The target is a bacterial GST N-terminal domain-containing protein.

Target sequence: MDLKLYYKETCPFCKKVLRFIEKKGIKDVELVDIKADEANEKYLIEKGGMDQVPCLFIDEKPMYESMDIIKFLDEKFQ

Starting antibody Fv, with VH and VL each numbered sequentially: VH: QVQLQESGPGLVKPSETLSLTCTVSGFPVSYDNWHWVRQAPGKGLEWLGVIRTEVSPLYNTPFTSRLTISVDTSKNQFSLKLSSVTAADTAVYYCARLRDEAFAHWGQGTLVTVSS VL: EIVLTQSPDFQSVTPKEKVTITCRASQSVGIALHWYQQKPDQSPKLLIKHAKTLLSGIPSRFSGSGSGTDFTLTINSLEAEDAATYYCQQGDKYPLTFGQGTKLEIK

Co-folded model of the target and the binder:
Amino acid sequence: MDLKLYYKETCPFCKKVLRFIEKKGIKDVELVDIKADEANEKYLIEKGGMDQVPCLFIDEKPMYESMDIIKFLDEKFQ
Amino acid sequence: QVQLQESGPGLVKPSETLSLTCTVSGFPVSYDNWHWVRQAPGKGLEWLGVIRTEVSPLYNTPFTSRLTISVDTSKNQFSLKLSSVTAADTAVYYCARLRDEAFAHWGQGTLVTVSS
Amino acid sequence: EIVLTQSPDFQSVTPKEKVTITCRASQSVGIALHWYQQKPDQSPKLLIKHAKTLLSGIPSRFSGSGSGTDFTLTINSLEAEDAATYYCQQGDKYPLTFGQGTKLEIK
Repeated sequence: MDLKLYYKETCPFCKKVLRFIEKKGIKDVELVDIKADEANEKYLIEKGGMDQVPCLFIDEKPMYESMDIIKFLDEKFQ
Repeated sequence: QVQLQESGPGLVKPSETLSLTCTVSGFPVSYDNWHWVRQAPGKGLEWLGVIRTEVSPLYNTPFTSRLTISVDTSKNQFSLKLSSVTAADTAVYYCARLRDEAFAHWGQGTLVTVSS
Repeated sequence: EIVLTQSPDFQSVTPKEKVTITCRASQSVGIALHWYQQKPDQSPKLLIKHAKTLLSGIPSRFSGSGSGTDFTLTINSLEAEDAATYYCQQGDKYPLTFGQGTKLEIK
């Protein structure tokens, strides 16, 4: 399973997910900053269908909304 | 632009199953979160549940035994089934989509009346 | 479950006056508090997200404030078209919850 979290530093809901990942010690999620490289934001729009963060790609399939991302990660990495 | 439209019978007999479909246009139903919200006549808004990518549906506590939300990706639709209905289930039913944790997109709503 | 309590339930208001509606959450929701306007026989319309962010196309007489548990929607100079029911909603935790609503009428 390939997990990539698209985020930006200024997004409070992204920070909510990042703190959850840190608190749970989850290591198997690649963190992708959409402001570090414009190719990252382009990928998010093309593959995710919109320019919204946080977005978790699960085997290249997008999941939006911090509440849903946290619930998925909590269930996956109990 | 994303549009949502509810469809289904407007009248359901007590003890039967209420069944509604929301047709989504402008975005893949498999890529996002899709919600049902209802409003009894003259009353407030009540969140029923959500379905989204790679996670089991989540239902509001009073509905966990009666509510099923499902997706049909081939038709770009998601659906609601509420079993064992009573007059208390008479309401306008909305399908809706969260964006940035707020409901930015709503269907027009459909009134379902539970009556003999 | 996070309970949202709005105040007042109902208010009759003279045009051009300032209207304040409050929403109190039973526990902190951070800035995940949103405001909707609903007119008769219509779907709710999102006015403000994240406590204070006005959506495009919403008149600037609407503003929001607060964080945590105490939130306020303000209409600085009420117009006749603002007669509606207003709801707050928290998006911080499931189950998602709405306030009971505040109905505004024009005197």

All structures and outcomes here are computed predictions, untested by experiment.

## Trial 1

VH Leu98→Thr with VH Arg99→Asn is predicted to weaken binding greatly. In the starting CDR-H3, Leu98 rests against target Glu65, while Arg99 lies along target Met50 and hydrogen-bonds to Gln52. Shorter side chains may not reach these partners, but the variant cannot be placed reliably.

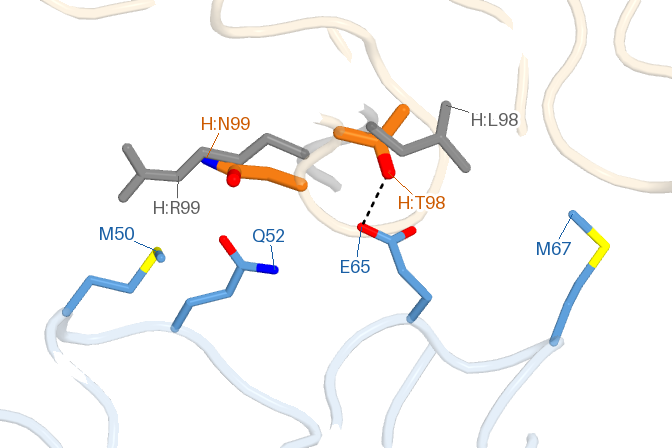
VH Leu98→Thr and Arg99→Asn, with old side chains gray, new ones orange, and target Met50, Gln52, Glu65 and Met67 blue. Dashes in these pictures mark polar contacts in a single prediction; the discussion ignores those that don't recur across predictions.

## Trial 2

Combining VH Glu54→Phe and VL Tyr94→Trp is predicted to be very damaging. Originally, VH Glu54 contacts target Ile58 and Phe72, and VL Tyr94 meets target Met67 and hydrogen-bonds to Asp68. Tryptophan is bulkier and lacks tyrosine's hydroxyl, a possible cause that no dependable structure is available to support.

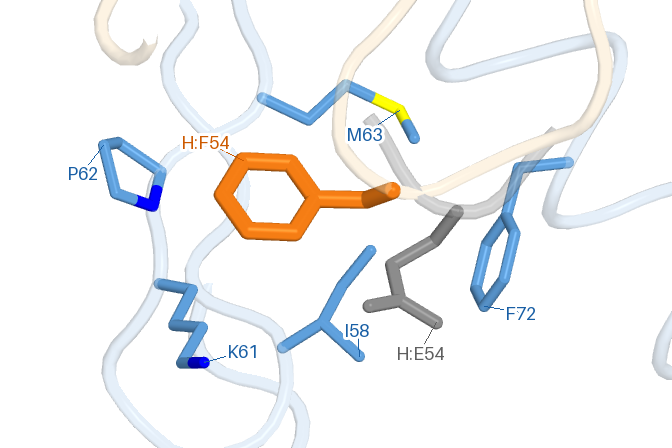
VH Glu54→Phe beside target Ile58, Lys61, Met63 and Phe72.

## Trial 3

With VH Tyr31→Arg and VL Ile31→Leu, the variant underperforms the start in silico. VH Tyr31 sits against target Pro62, whereas VL Ile31 only grazes target Pro12 and Phe13. Losing an aromatic ring against proline could matter, although the new contacts are uncertain.

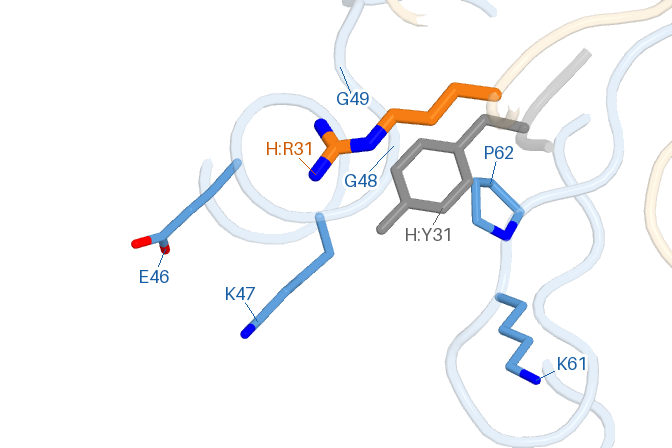
VH Tyr31→Arg near target Gly49, Lys61 and Pro62.

## Trial 4

VH Thr53→Pro with VH Glu54→Phe is predicted to be tolerated, without benefit. VH position 53 stays peripheral, while the new ring keeps target Ile58 and exchanges Phe72 for Lys61 and Met63. Elsewhere, VH Glu101 gains a salt bridge to target Lys16 but loses a hydrogen bond to Ser66. Gains and losses may cancel, and the start remains the working design.

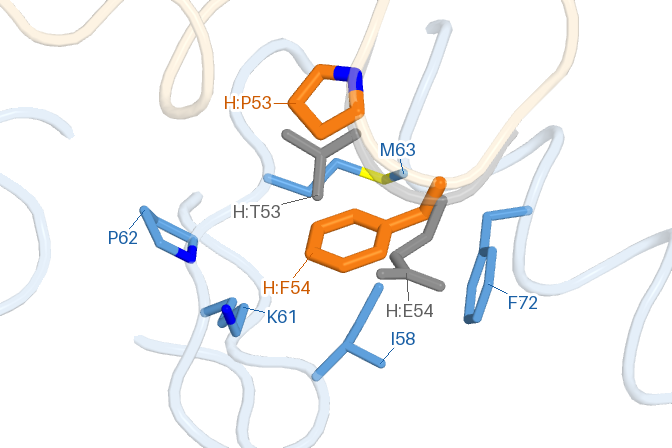
VH Thr53→Pro and Glu54→Phe beside target Ile58, Lys61, Pro62 and Met63.

## Trial 5

VH Val55→Leu with VL Gly91→Thr is predicted to strengthen binding greatly. The longer leucine retains target Met63 and Phe72 and also reaches Asp68 and Lys71. Threonine settles against target Met67, which glycine hardly reaches. Either may fill spare room along this helix, and both enter the working design.

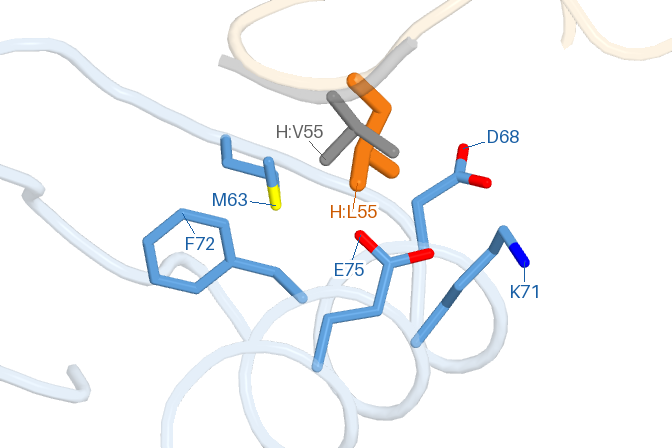
VH Val55→Leu among target Met63, Asp68, Lys71 and Phe72.

## Trial 6

The VH Leu98→Asp variant is expected to be a much weaker binder. Leucine lies against target Glu65, so aspartate probably replaces a nonpolar contact with repulsion between carboxylates. The variant's own binding geometry is unresolved.

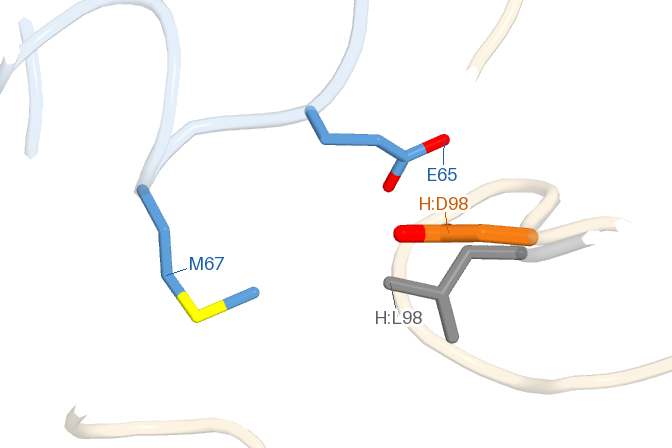
VH Leu98→Asp, overlaid on the working design's pose, near target Glu65 and Met67.

## Trial 7

Together, VH Glu54→Arg and VH Leu98→Phe are predicted to weaken binding. In the working design, VH Glu54 touches target Ile58, Met63 and Phe72 and forms a salt bridge with Lys61. Arginine hydrogen-bonds to the target Pro62 backbone but gives up the bridge, Met63 and Phe72. VH Phe98 keeps target Glu65 and adds Met67. The losses may outweigh the additions, though neither edit is isolated.

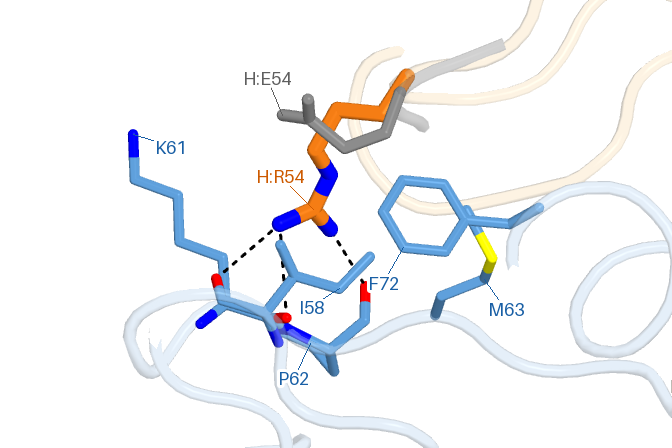
VH Glu54→Arg beside target Ile58, Lys61, Pro62 and Phe72.

## Trial 8

VL Thr91→Tyr underperforms heavily in silico. The ring keeps threonine's contact with target Met67 and adds Glu65, but VH Glu101 loses its hydrogen bonds to target Ser66. The extra bulk appears to disturb the neighbouring CDR-H3.

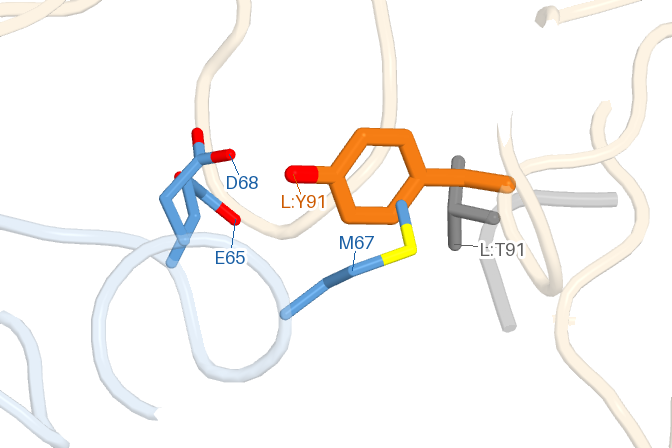
VL Thr91→Tyr near target Glu65, Met67 and Asp68.

## Trial 9

VH Asn33→Tyr plus VL His50→Trp is predicted to be highly damaging. Beforehand, VH Asn33 skims target Glu65 and Asp68, and VL His50 rests on target Phe13. Both replacements are larger and might crowd the interface, but no trustworthy complex emerges.

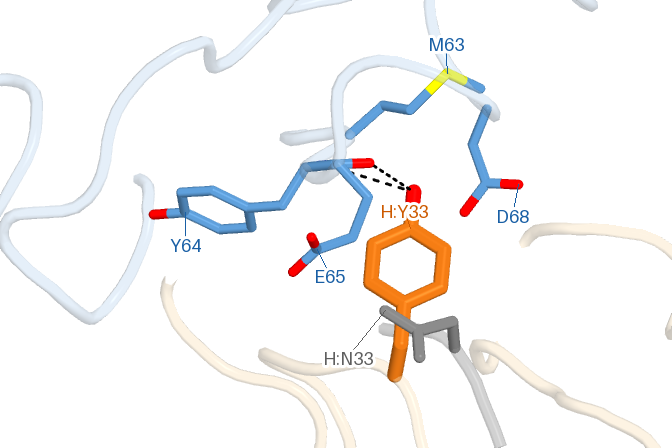
VH Asn33→Tyr near target Met63, Tyr64, Glu65 and Asp68.

## Trial 10

With VH Arg99→Lys and VL Tyr94→Ile, a far weaker binder is expected. Lysine preserves the charge but not the shape of the arginine lying against target Met50. Isoleucine cannot reproduce tyrosine's hydrogen bond to target Asp68. Either could contribute, and the new arrangement is uncertain.

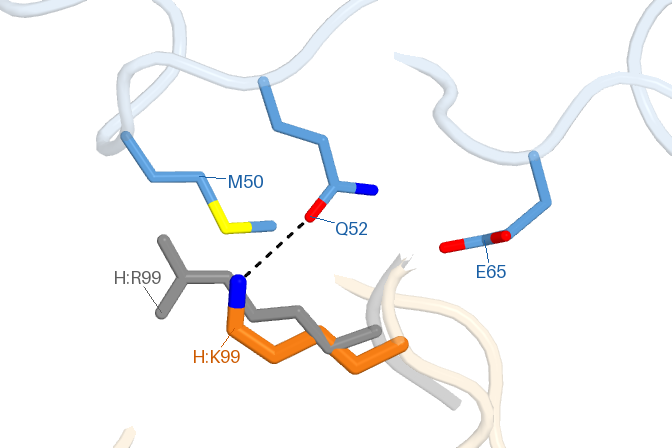
VH Arg99→Lys near target Met50, Gln52 and Glu65.

## Trial 11

VH Arg52→Leu with VH Glu101→Arg is predicted to weaken binding severely. VH Arg52 forms a salt bridge with target Asp68, which leucine cannot do. VH Glu101 contacts target Phe13 and hydrogen-bonds to Glu65 and Ser66. Reversing its charge might ease repulsion from Glu65, but any benefit seems overwhelmed, and the variant has no reliable placement.

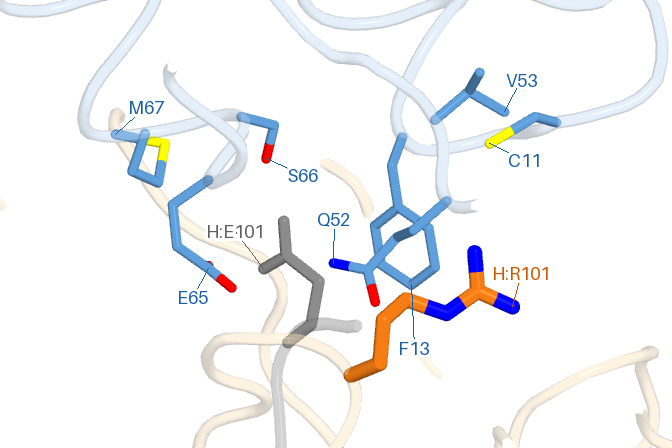
VH Glu101→Arg among target Phe13, Glu65 and Ser66.

## Trial 12

The pair VH Glu54→Phe and VL Tyr94→Arg underperforms by a wide margin in silico. Phenylalanine forfeits the salt bridge to target Lys61 and the contact with Phe72. Arginine replaces tyrosine's hydrogen bond with salt bridges to target Glu65 and Asp68, while VH Asp100 and Glu101 lose their backbone hydrogen bonds to Glu65. The new charge may compete with CDR-H3 for that residue.

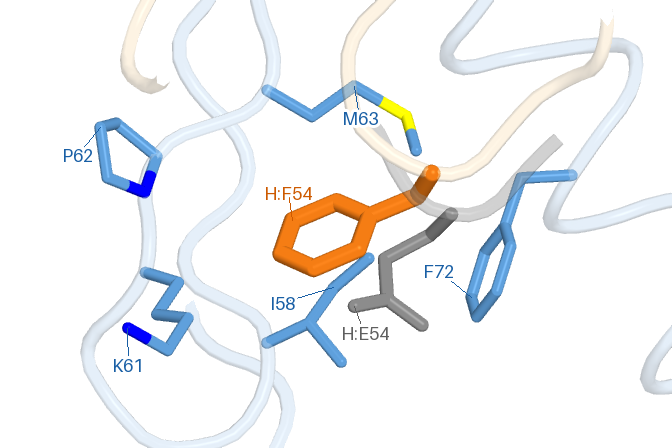
VH Glu54→Phe with target Ile58, Lys61, Met63 and Phe72.

## Trial 13

VH Glu54→Asp is predicted to be advantageous and joins the working design. The shorter acid keeps target Met63 and Phe72 but releases Ile58 and Lys61. VH Asn33 gains hydrogen bonds to target Asp68 and the Tyr64 backbone, while VH Arg52 loses its salt bridge and VH Leu55 some packing. These mixed changes do not clearly explain the gain.

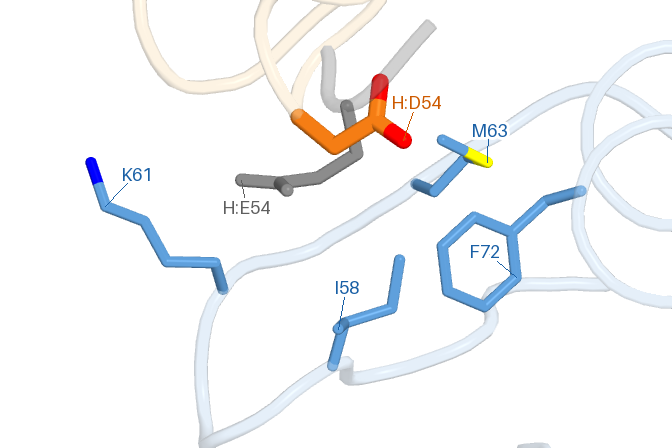
VH Glu54→Asp beside target Ile58, Lys61, Met63 and Phe72.

## Trial 14

VH Asp54→Phe with VH Arg99→His outperforms the working design in silico, and both edits are kept. Phenylalanine adds target Ile58 and Lys61 to Met63 and Phe72, covering a largely nonpolar patch. Histidine preserves the hydrogen bond to target Gln52 but leaves Met50. VH Arg52 regains its salt bridge, although VH Asn33 and Thr53 lose hydrogen bonds. Unlike in trials 4 and 12, the phenyl ring reaches target Phe72, which may help, but the credit cannot be divided between the edits.

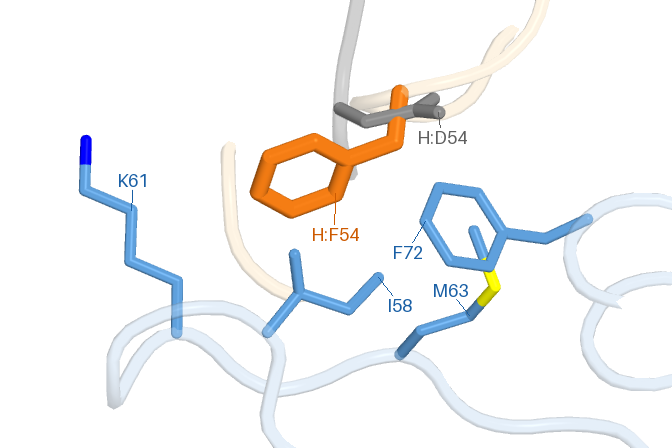
VH Asp54→Phe among target Ile58, Lys61, Met63 and Phe72.

## Trial 15

VH Asp32→Ser and VL Ile31→Val leave predicted binding essentially unchanged. Serine removes a negative charge near target Glu65, and valine maintains isoleucine's contacts with target Pro12 and Phe13. That repulsion may therefore cost little. Neither edit is carried forward.

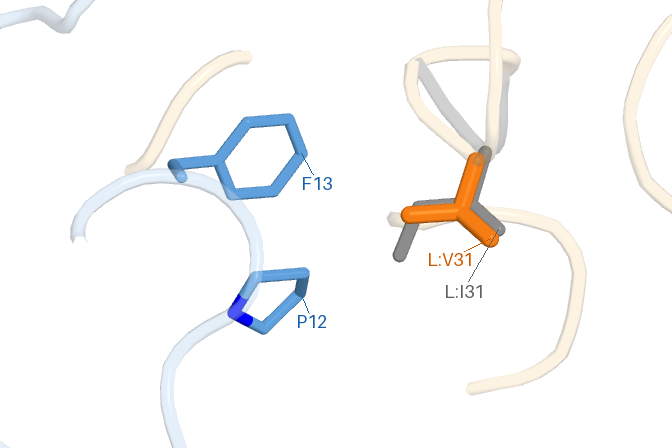
VL Ile31→Val beside target Pro12 and Phe13.

## Trial 16

A variant carrying VH His99→Phe and VL Tyr94→Arg is expected to bind much more weakly. Phenylalanine contacts target Met50 and Gln52 but lacks histidine's hydrogen bond. Arginine again pairs with target Glu65 and Asp68, and VH Glu101 again loses its backbone bond to Glu65. The parallel with trial 12 implicates arginine without isolating it.

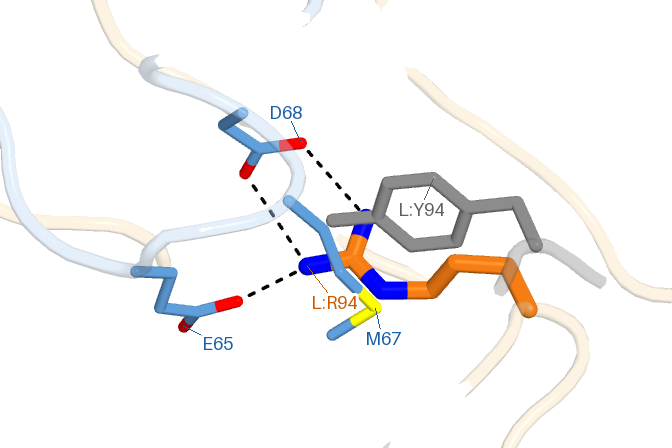
VL Tyr94→Arg near target Glu65, Met67 and Asp68.

## Trial 17

VH Phe54→Met with VL Thr91→Gly is predicted to be severely damaging. Methionine holds target Ile58 and Met63 but loses Lys61 and Phe72. VL position 91 only brushes target Met67 before and after, yet CDR-H3 loses backbone hydrogen bonds with target Gln52 and Ser66. Reduced coverage of the patch, weaker loop support or both could be responsible.

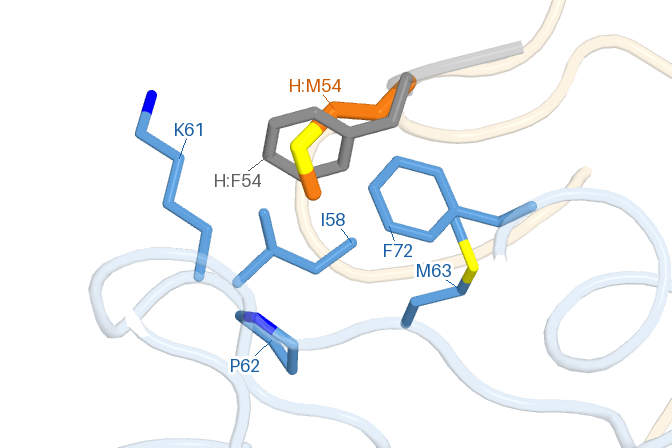
VH Phe54→Met beside target Ile58, Lys61, Met63 and Phe72.

## The resulting design

The best design is that of trial 14, which far outperforms the start in silico and has a confidently modelled interface. It carries VH Glu54→Phe, Val55→Leu and Arg99→His, with VL Gly91→Thr.

Final sequence: VH: QVQLQESGPGLVKPSETLSLTCTVSGFPVSYDNWHWVRQAPGKGLEWLGVIRTFLSPLYNTPFTSRLTISVDTSKNQFSLKLSSVTAADTAVYYCARLHDEAFAHWGQGTLVTVSS VL: EIVLTQSPDFQSVTPKEKVTITCRASQSVGIALHWYQQKPDQSPKLLIKHAKTLLSGIPSRFSGSGSGTDFTLTINSLEAEDAATYYCQQTDKYPLTFGQGTKLEIK

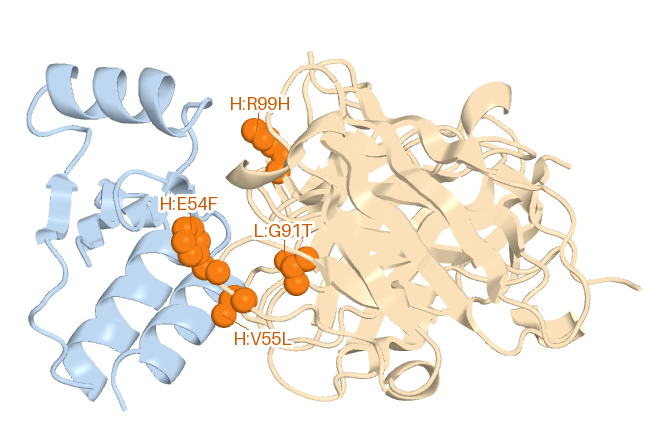
The final complex, with the target pale blue, the binder pale orange and side chains differing from the start as orange spheres.

The predictions favor nonpolar coverage of target Ile58, Met63 and Phe72 by CDR-H2, here through VH Phe54 and Leu55, although the preference at position 54 seems to depend on context. Around target Met67 and Asp68, they favor a positive charge at VH Arg52, a hydrogen-bonding ring at VL Tyr94 and a compact side chain such as threonine at VL position 91. CDR-H3 fares best with nonpolar VH Leu98 against target Glu65, a hydrogen-bonding side chain at VH position 99 for target Gln52, and VH Glu101 bonded to target Glu65 and Ser66. VL Ile31, Ala32 and His50 supply modestly sized side chains around target Phe13.

The models disfavor aspartate at VH position 98, tyrosine at VL position 91 and every tested combination that replaces VL Tyr94. Added contacts, even salt bridges, appear to be a poor trade when they cost CDR-H3 its hydrogen bonds to the target.